# Minibinder variants against an ACT domain-containing protein

The binder covers a stretch of β-sheet and part of a neighbouring helix on its target, an ACT domain-containing protein from Alphaproteobacteria. It is a 92-residue minibinder that meets this surface with its second and third helices and the loop between them. All structures and binding effects here are computed predictions, and experiments might show something different.

Target sequence: MRAERLTPSTASVCSVETPSPVACFSIQADADPSVMPRVLELFAKRGMIPLRWHADLGGRRRDELTIDLQVDGLDRSKAEQIANAIRQMVAVVNVLTSEKSYA

Starting binder sequence: RKLKREYSRAELREIVRRLVVEINALIAAIERSDIPRKDQFLRMLRQIREHLQENGANESSLNELLRVLGGIPPSLAAAVGRVEAVIDEVLQ

Structure prediction before any mutation:
Amino acid sequence: MRAERLTPSTASVCSVETPSPVACFSIQADADPSVMPRVLELFAKRGMIPLRWHADLGGRRRDELTIDLQVDGLDRSKAEQIANAIRQMVAVVNVLTSEKSYA
Amino acid sequence: RKLKREYSRAELREIVRRLVVEINALIAAIERSDIPRKDQFLRMLRQIREHLQENGANESSLNELLRVLGGIPPSLAAAVGRVEAVIDEVLQ
Repeated sequence: MRAERLTPSTASVCSVETPSPVACFSIQADADPSVMPRVLELFAKRGMIPLRWHADLGGRRRDELTIDLQVDGLDRSKAEQIANAIRQMVAVVNVLTSEKSYA
Repeated sequence: RKLKREYSRAELREIVRRLVVEINALIAAIERSDIPRKDQFLRMLRQIREHLQENGANESSLNELLRVLGGIPPSLAAAVGRVEAVIDEVLQ
């Protein structure tokens, strides 16, 4: 658990401990070694480090790459802009986004 | 495309249930077909189905589904149309 604190004075206003939604990207791609560096570059050039990065190589011939990543600090519009940039990569099959709220 | 309004969890769950029925029918139709890029369409649709079941429907998932549907050859228009009809109930 992260060590975040609430003071009694902020409890009723309560916007303090409700962080912005986390943008979740689910990326399905062909197994091409360039995909993960190029996706990371899109975040790095914006000064962002994913909170979570999970990649699996699957499929019958280990030819399916799945990347599930989470990023703080993106609104829905900016997340979709990045998703569109990922979609332009030849090896990328699908990009799906969602939001998680952390209490 | 944008959601027509805010939807409750129960509404989105029902939309997913209906979508999955039609996506499964489309997958079956593609499996019986000889369309170009058949295996790629199957992979795309199976991945979207899994995402819908795990996360519920949202603008991103529904628009991605529409993008994939737009690439499927006209020989499967009936099955594509049934998926699109469910999406059109919730997107503007």

Each trial mutates the parent, meaning the best design so far, and is compared with it.

Trial 1. With N58S in place, the binder is predicted to hold the target more loosely. N58, in the binder's loop, hydrogen-bonds to the backbone of target T97. Serine may be too short to do so, but the variant's pose is too uncertain to tell. The parent keeps N58.

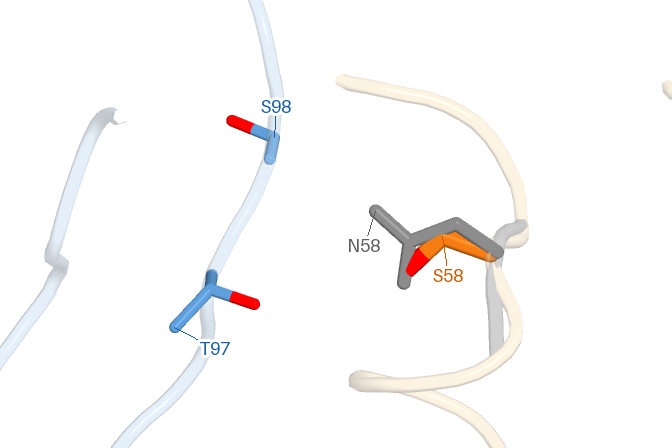
N58S laid onto the parent's pose near target T97 and S98, with the old side chain gray, the new one orange and target residues blue. These views use one predicted model apiece and draw its polar contacts as dashes; a bond that most other predictions lack is treated as absent in the text.

Trial 2. One would expect M44Q to bind far more tightly than the parent. On helix 2, both side chains lie against target V93 and N94, with the binder's backbone hydrogen-bonded to N94. Glutamine adds a hydrogen bond to the V93 backbone, while binder R67 loses its own. A slender side chain with a polar tip probably suits this exposed strand. M44Q is carried forward.

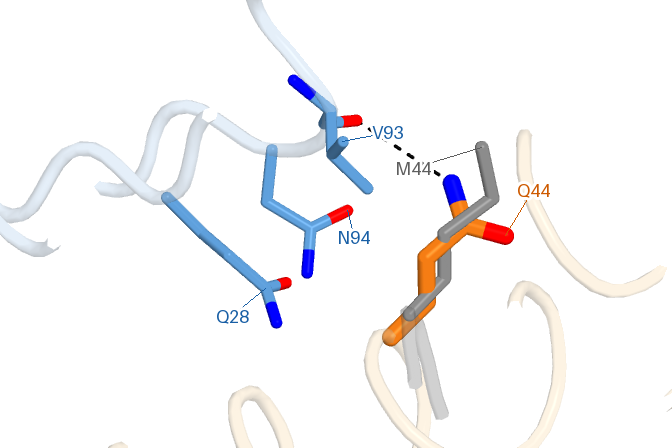
M44Q with target Q28, V93 and N94.

Trial 3. The thing to know about Q47F is that it greatly strengthens the modelled interaction. Q47, on helix 2, hydrogen-bonds to target S26 and touches Q28 and N94. Phenylalanine gives up that bond but spreads across target S26, I27, Q28, N94 and L96, and the backbone of binder R43 gains a bond to Q28. The ring's broad coverage seems to outweigh contacts lost at binder Q44 and I48. Q47F joins the parent.

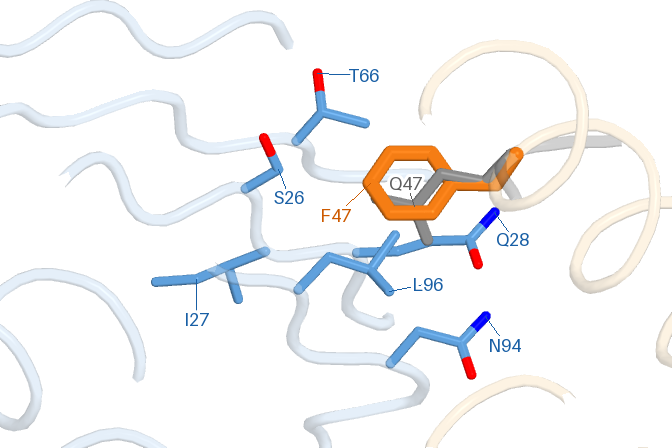
Q47F with target S26, I27, Q28, N94 and L96.

Trial 4. The computed read on F47T is a large loss in affinity. Of the target residues under the ring, threonine reaches only Q28, and the backbone bond from binder R43 to Q28 disappears. A small, branched side chain apparently leaves too much sheet uncovered. F47 stays.

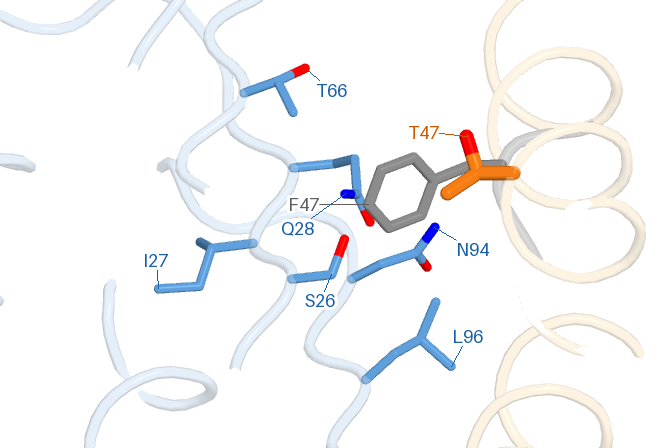
F47T with target S26, I27, Q28, N94 and L96.

Trial 5. Once S60E is introduced, predicted binding is far looser. S60, on helix 3, hydrogen-bonds to both the backbone and side chain of target T97. Glutamate keeps these bonds and adds a salt bridge to target R87, but binder N58 loses its bond to T97. The longer side chain may disturb the loop, though the contacts alone do not explain so large a drop. S60 stays.

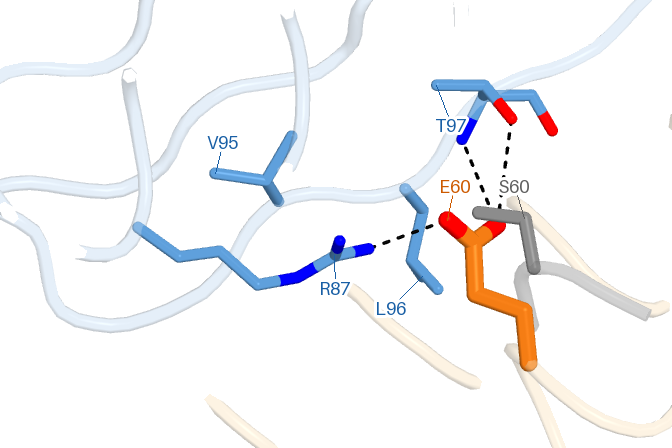
S60E with target R87, V95, L96 and T97.

Trial 6. The binder's E64F variant is expected to bind far more weakly than the parent. This helix 3 glutamate forms a salt bridge with target R87 and a hydrogen bond to the V95 backbone. Phenylalanine still rests against target N94 and L96 but can make neither polar link. The binder shifts, and its S60 loses the bond to the target T97 backbone, suggesting that glutamate anchors the helix. The mutation is dropped.

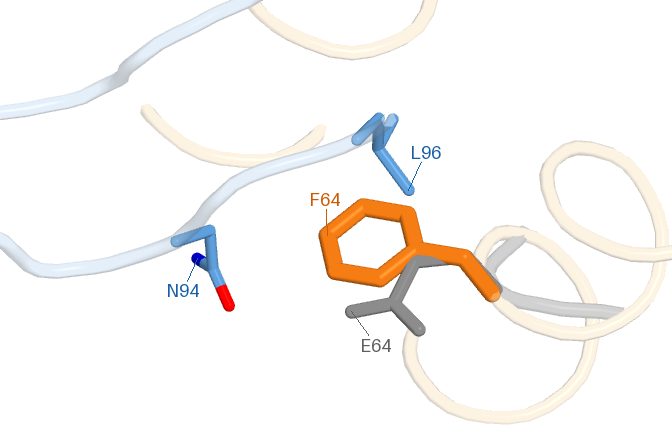
E64F near target N94 and L96, with the parent laid onto the new pose.

Trial 7. N55V leaves the predicted interaction about where it was. N55, on helix 2, rests against target S98, which valine only grazes. That contact seems to contribute little, and the parent keeps N55.

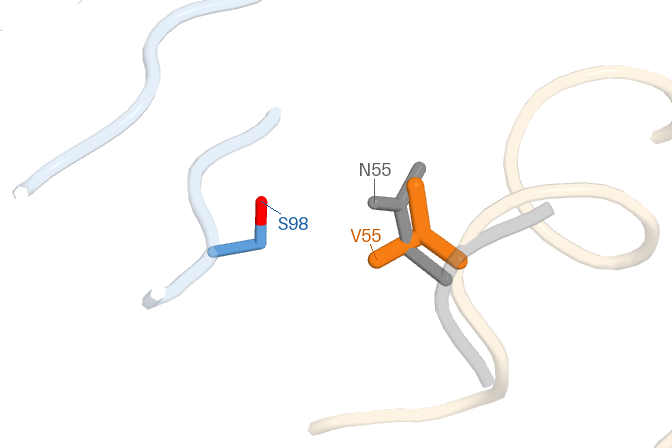
N55V with target S98.

Trial 8. For R67Y, the prediction is a loss in affinity. R67, on helix 3, lies against target R87 despite their shared positive charge. Tyrosine removes that repulsion but finds no lasting contact, and binder Q44 loses its packing against target N94. Arginine's contact may be worth more than its charge costs. R67 stays.

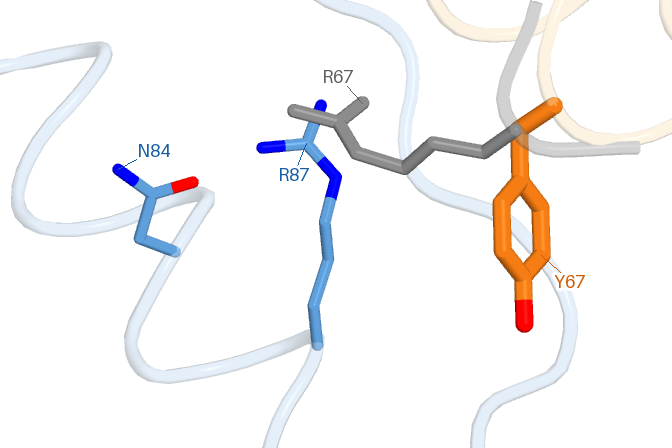
R67Y with target N84 and R87.

Trial 9. With N55T, the binder is predicted to hold the target much as before. Like valine, threonine only brushes target S98. Polar and nonpolar replacements fare alike, suggesting a tolerant position. The parent is unchanged.

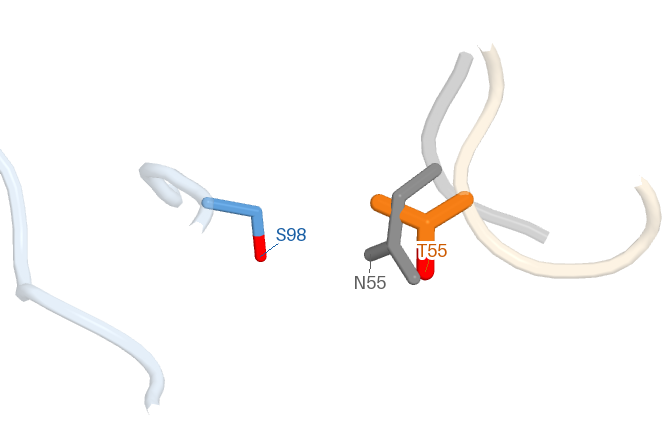
N55T with target S98.

Trial 10. One would expect F47L to bind far more weakly than the parent. Leucine keeps only the contact with target Q28, and binder R43 again loses its backbone bond to that residue. Hydrophobicity alone appears insufficient: the sheet seems to need the ring's reach and flat face. F47 stays.

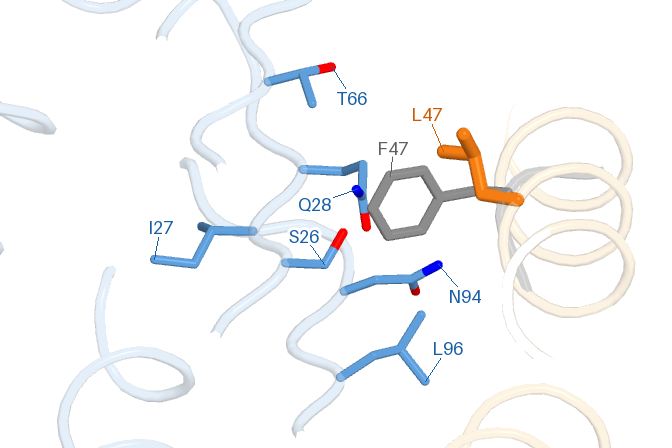
F47L with target S26, I27, Q28, N94 and L96.

Trial 11. The point about Q40R is that it strengthens the modelled interaction. Q40, on helix 2, has no consistent contact with the target, whereas arginine reaches target V93. No salt bridge appears, so the benefit probably comes from packing by the longer side chain. Q40R is carried forward.

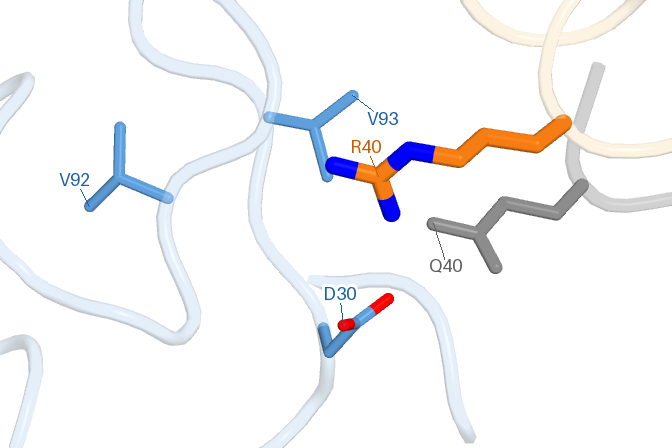
Q40R with target D30, V92 and V93.

Trial 12. The computed read on I48F is a large drop in affinity. I48, on helix 2, touches target N94, and phenylalanine reaches L96 as well. However, binder S60 loses its packing and backbone bond at target T97, and binder E64 comes close to the like-charged target E80. The extra bulk may push helix 3 out of place. I48 stays.

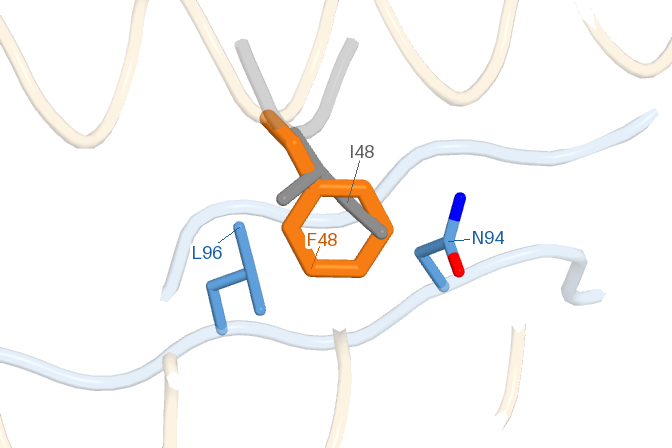
I48F with target N94 and L96.

Trial 13. Once Q44Y is introduced, the binder is predicted to hold the target far more loosely. In this parent, Q44 fits against target V93 and N94. The tyrosine variant cannot be placed reliably, so its contacts are unknown, but a rigid ring may be too bulky here. Q44 stays.

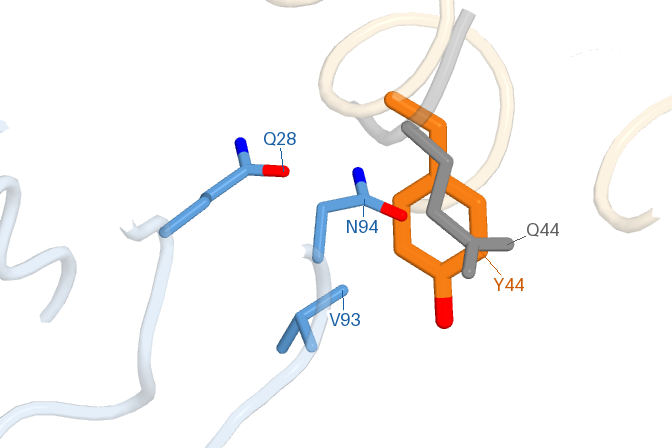
Q44Y with target Q28, V93 and N94.

Trial 14. R43Q is expected to bind more weakly than the parent. R43, on helix 2, forms salt bridges with the target's D30 and E64. Glutamine keeps the backbone bond to target Q28 and leans against that residue, but has no charge to offer the acidic pair, which likely explains the loss. R43 stays.

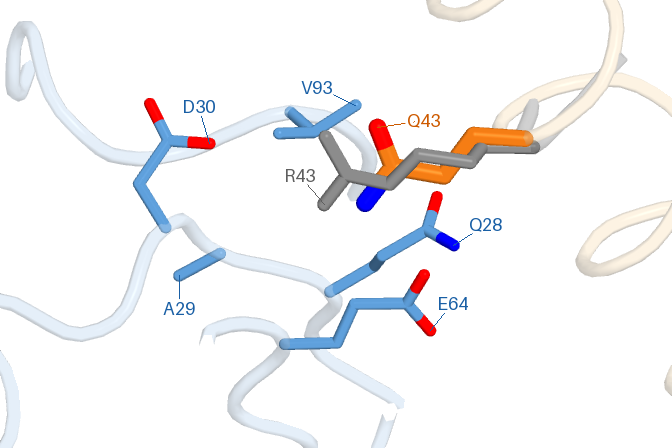
R43Q with target Q28, D30 and E64.

Trial 15. S60E, now on the parent carrying R40, greatly weakens the predicted interaction. Glutamate again keeps serine's bonds to target T97 and adds a salt bridge to R87. This time binder R43 loses its bridge to target D30, and binder Q44 and I48 lose their packing against N94. In both parents, accommodating glutamate seems to cost contacts elsewhere. S60 stays.

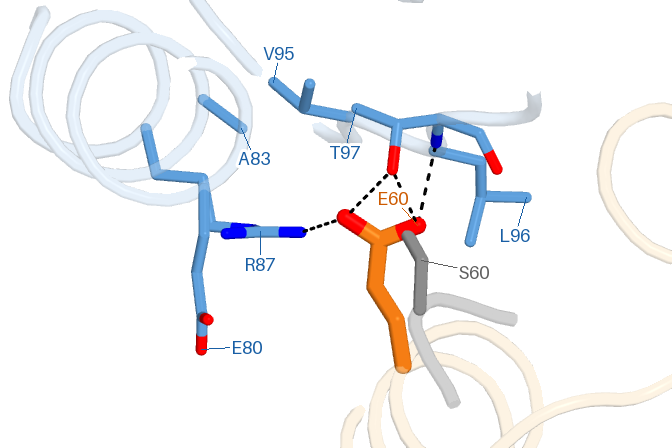
S60E with target E80, R87, L96 and T97.

Trial 16. The read on R67Y in the R40 parent is a predicted loss in affinity. Tyrosine again fails to replace arginine's contact with target R87, and binder I48 slips away from target N94. The repeat supports a useful packing role for R67, which stays.

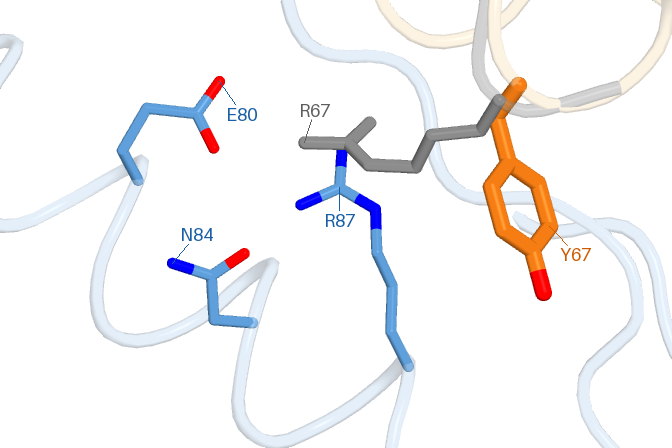
R67Y with target E80, N84 and R87.

The best design overall is Q40R/M44Q/Q47F. It is predicted to bind far better than the starting binder, and its interface is modelled with confidence.

Final binder sequence: RKLKREYSRAELREIVRRLVVEINALIAAIERSDIPRKDRFLRQLRFIREHLQENGANESSLNELLRVLGGIPPSLAAAVGRVEAVIDEVLQ

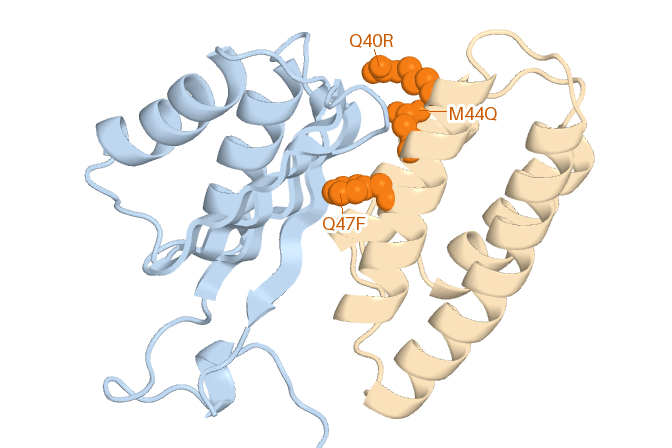
The final complex, with the target pale blue, the binder pale orange and the Q40R/M44Q/Q47F side chains as orange spheres.

Against this target, the predictions favor a binder that covers the sheet with an aromatic ring and surrounds it with polar anchors. On helix 2, that means phenylalanine at 47, glutamine at 44 against target V93 and N94, a long arginine at 40 reaching V93, and a positive charge at 43 facing target D30 and E64. In the loop and helix 3, they favor asparagine at 58 and a small serine at 60 to hydrogen-bond with target T97, glutamate at 64 to engage target R87 and the V95 backbone, and arginine over tyrosine at 67. Binder position 55 tolerates valine or threonine.

The predictions argue against threonine or leucine at binder position 47, serine at 58, glutamate at 60 and a neutral glutamine at 43. They also disfavor the aromatic replacements tried at 44, 48, 64 and 67. An added local contact appears to be a poor trade when it disturbs the anchors around it.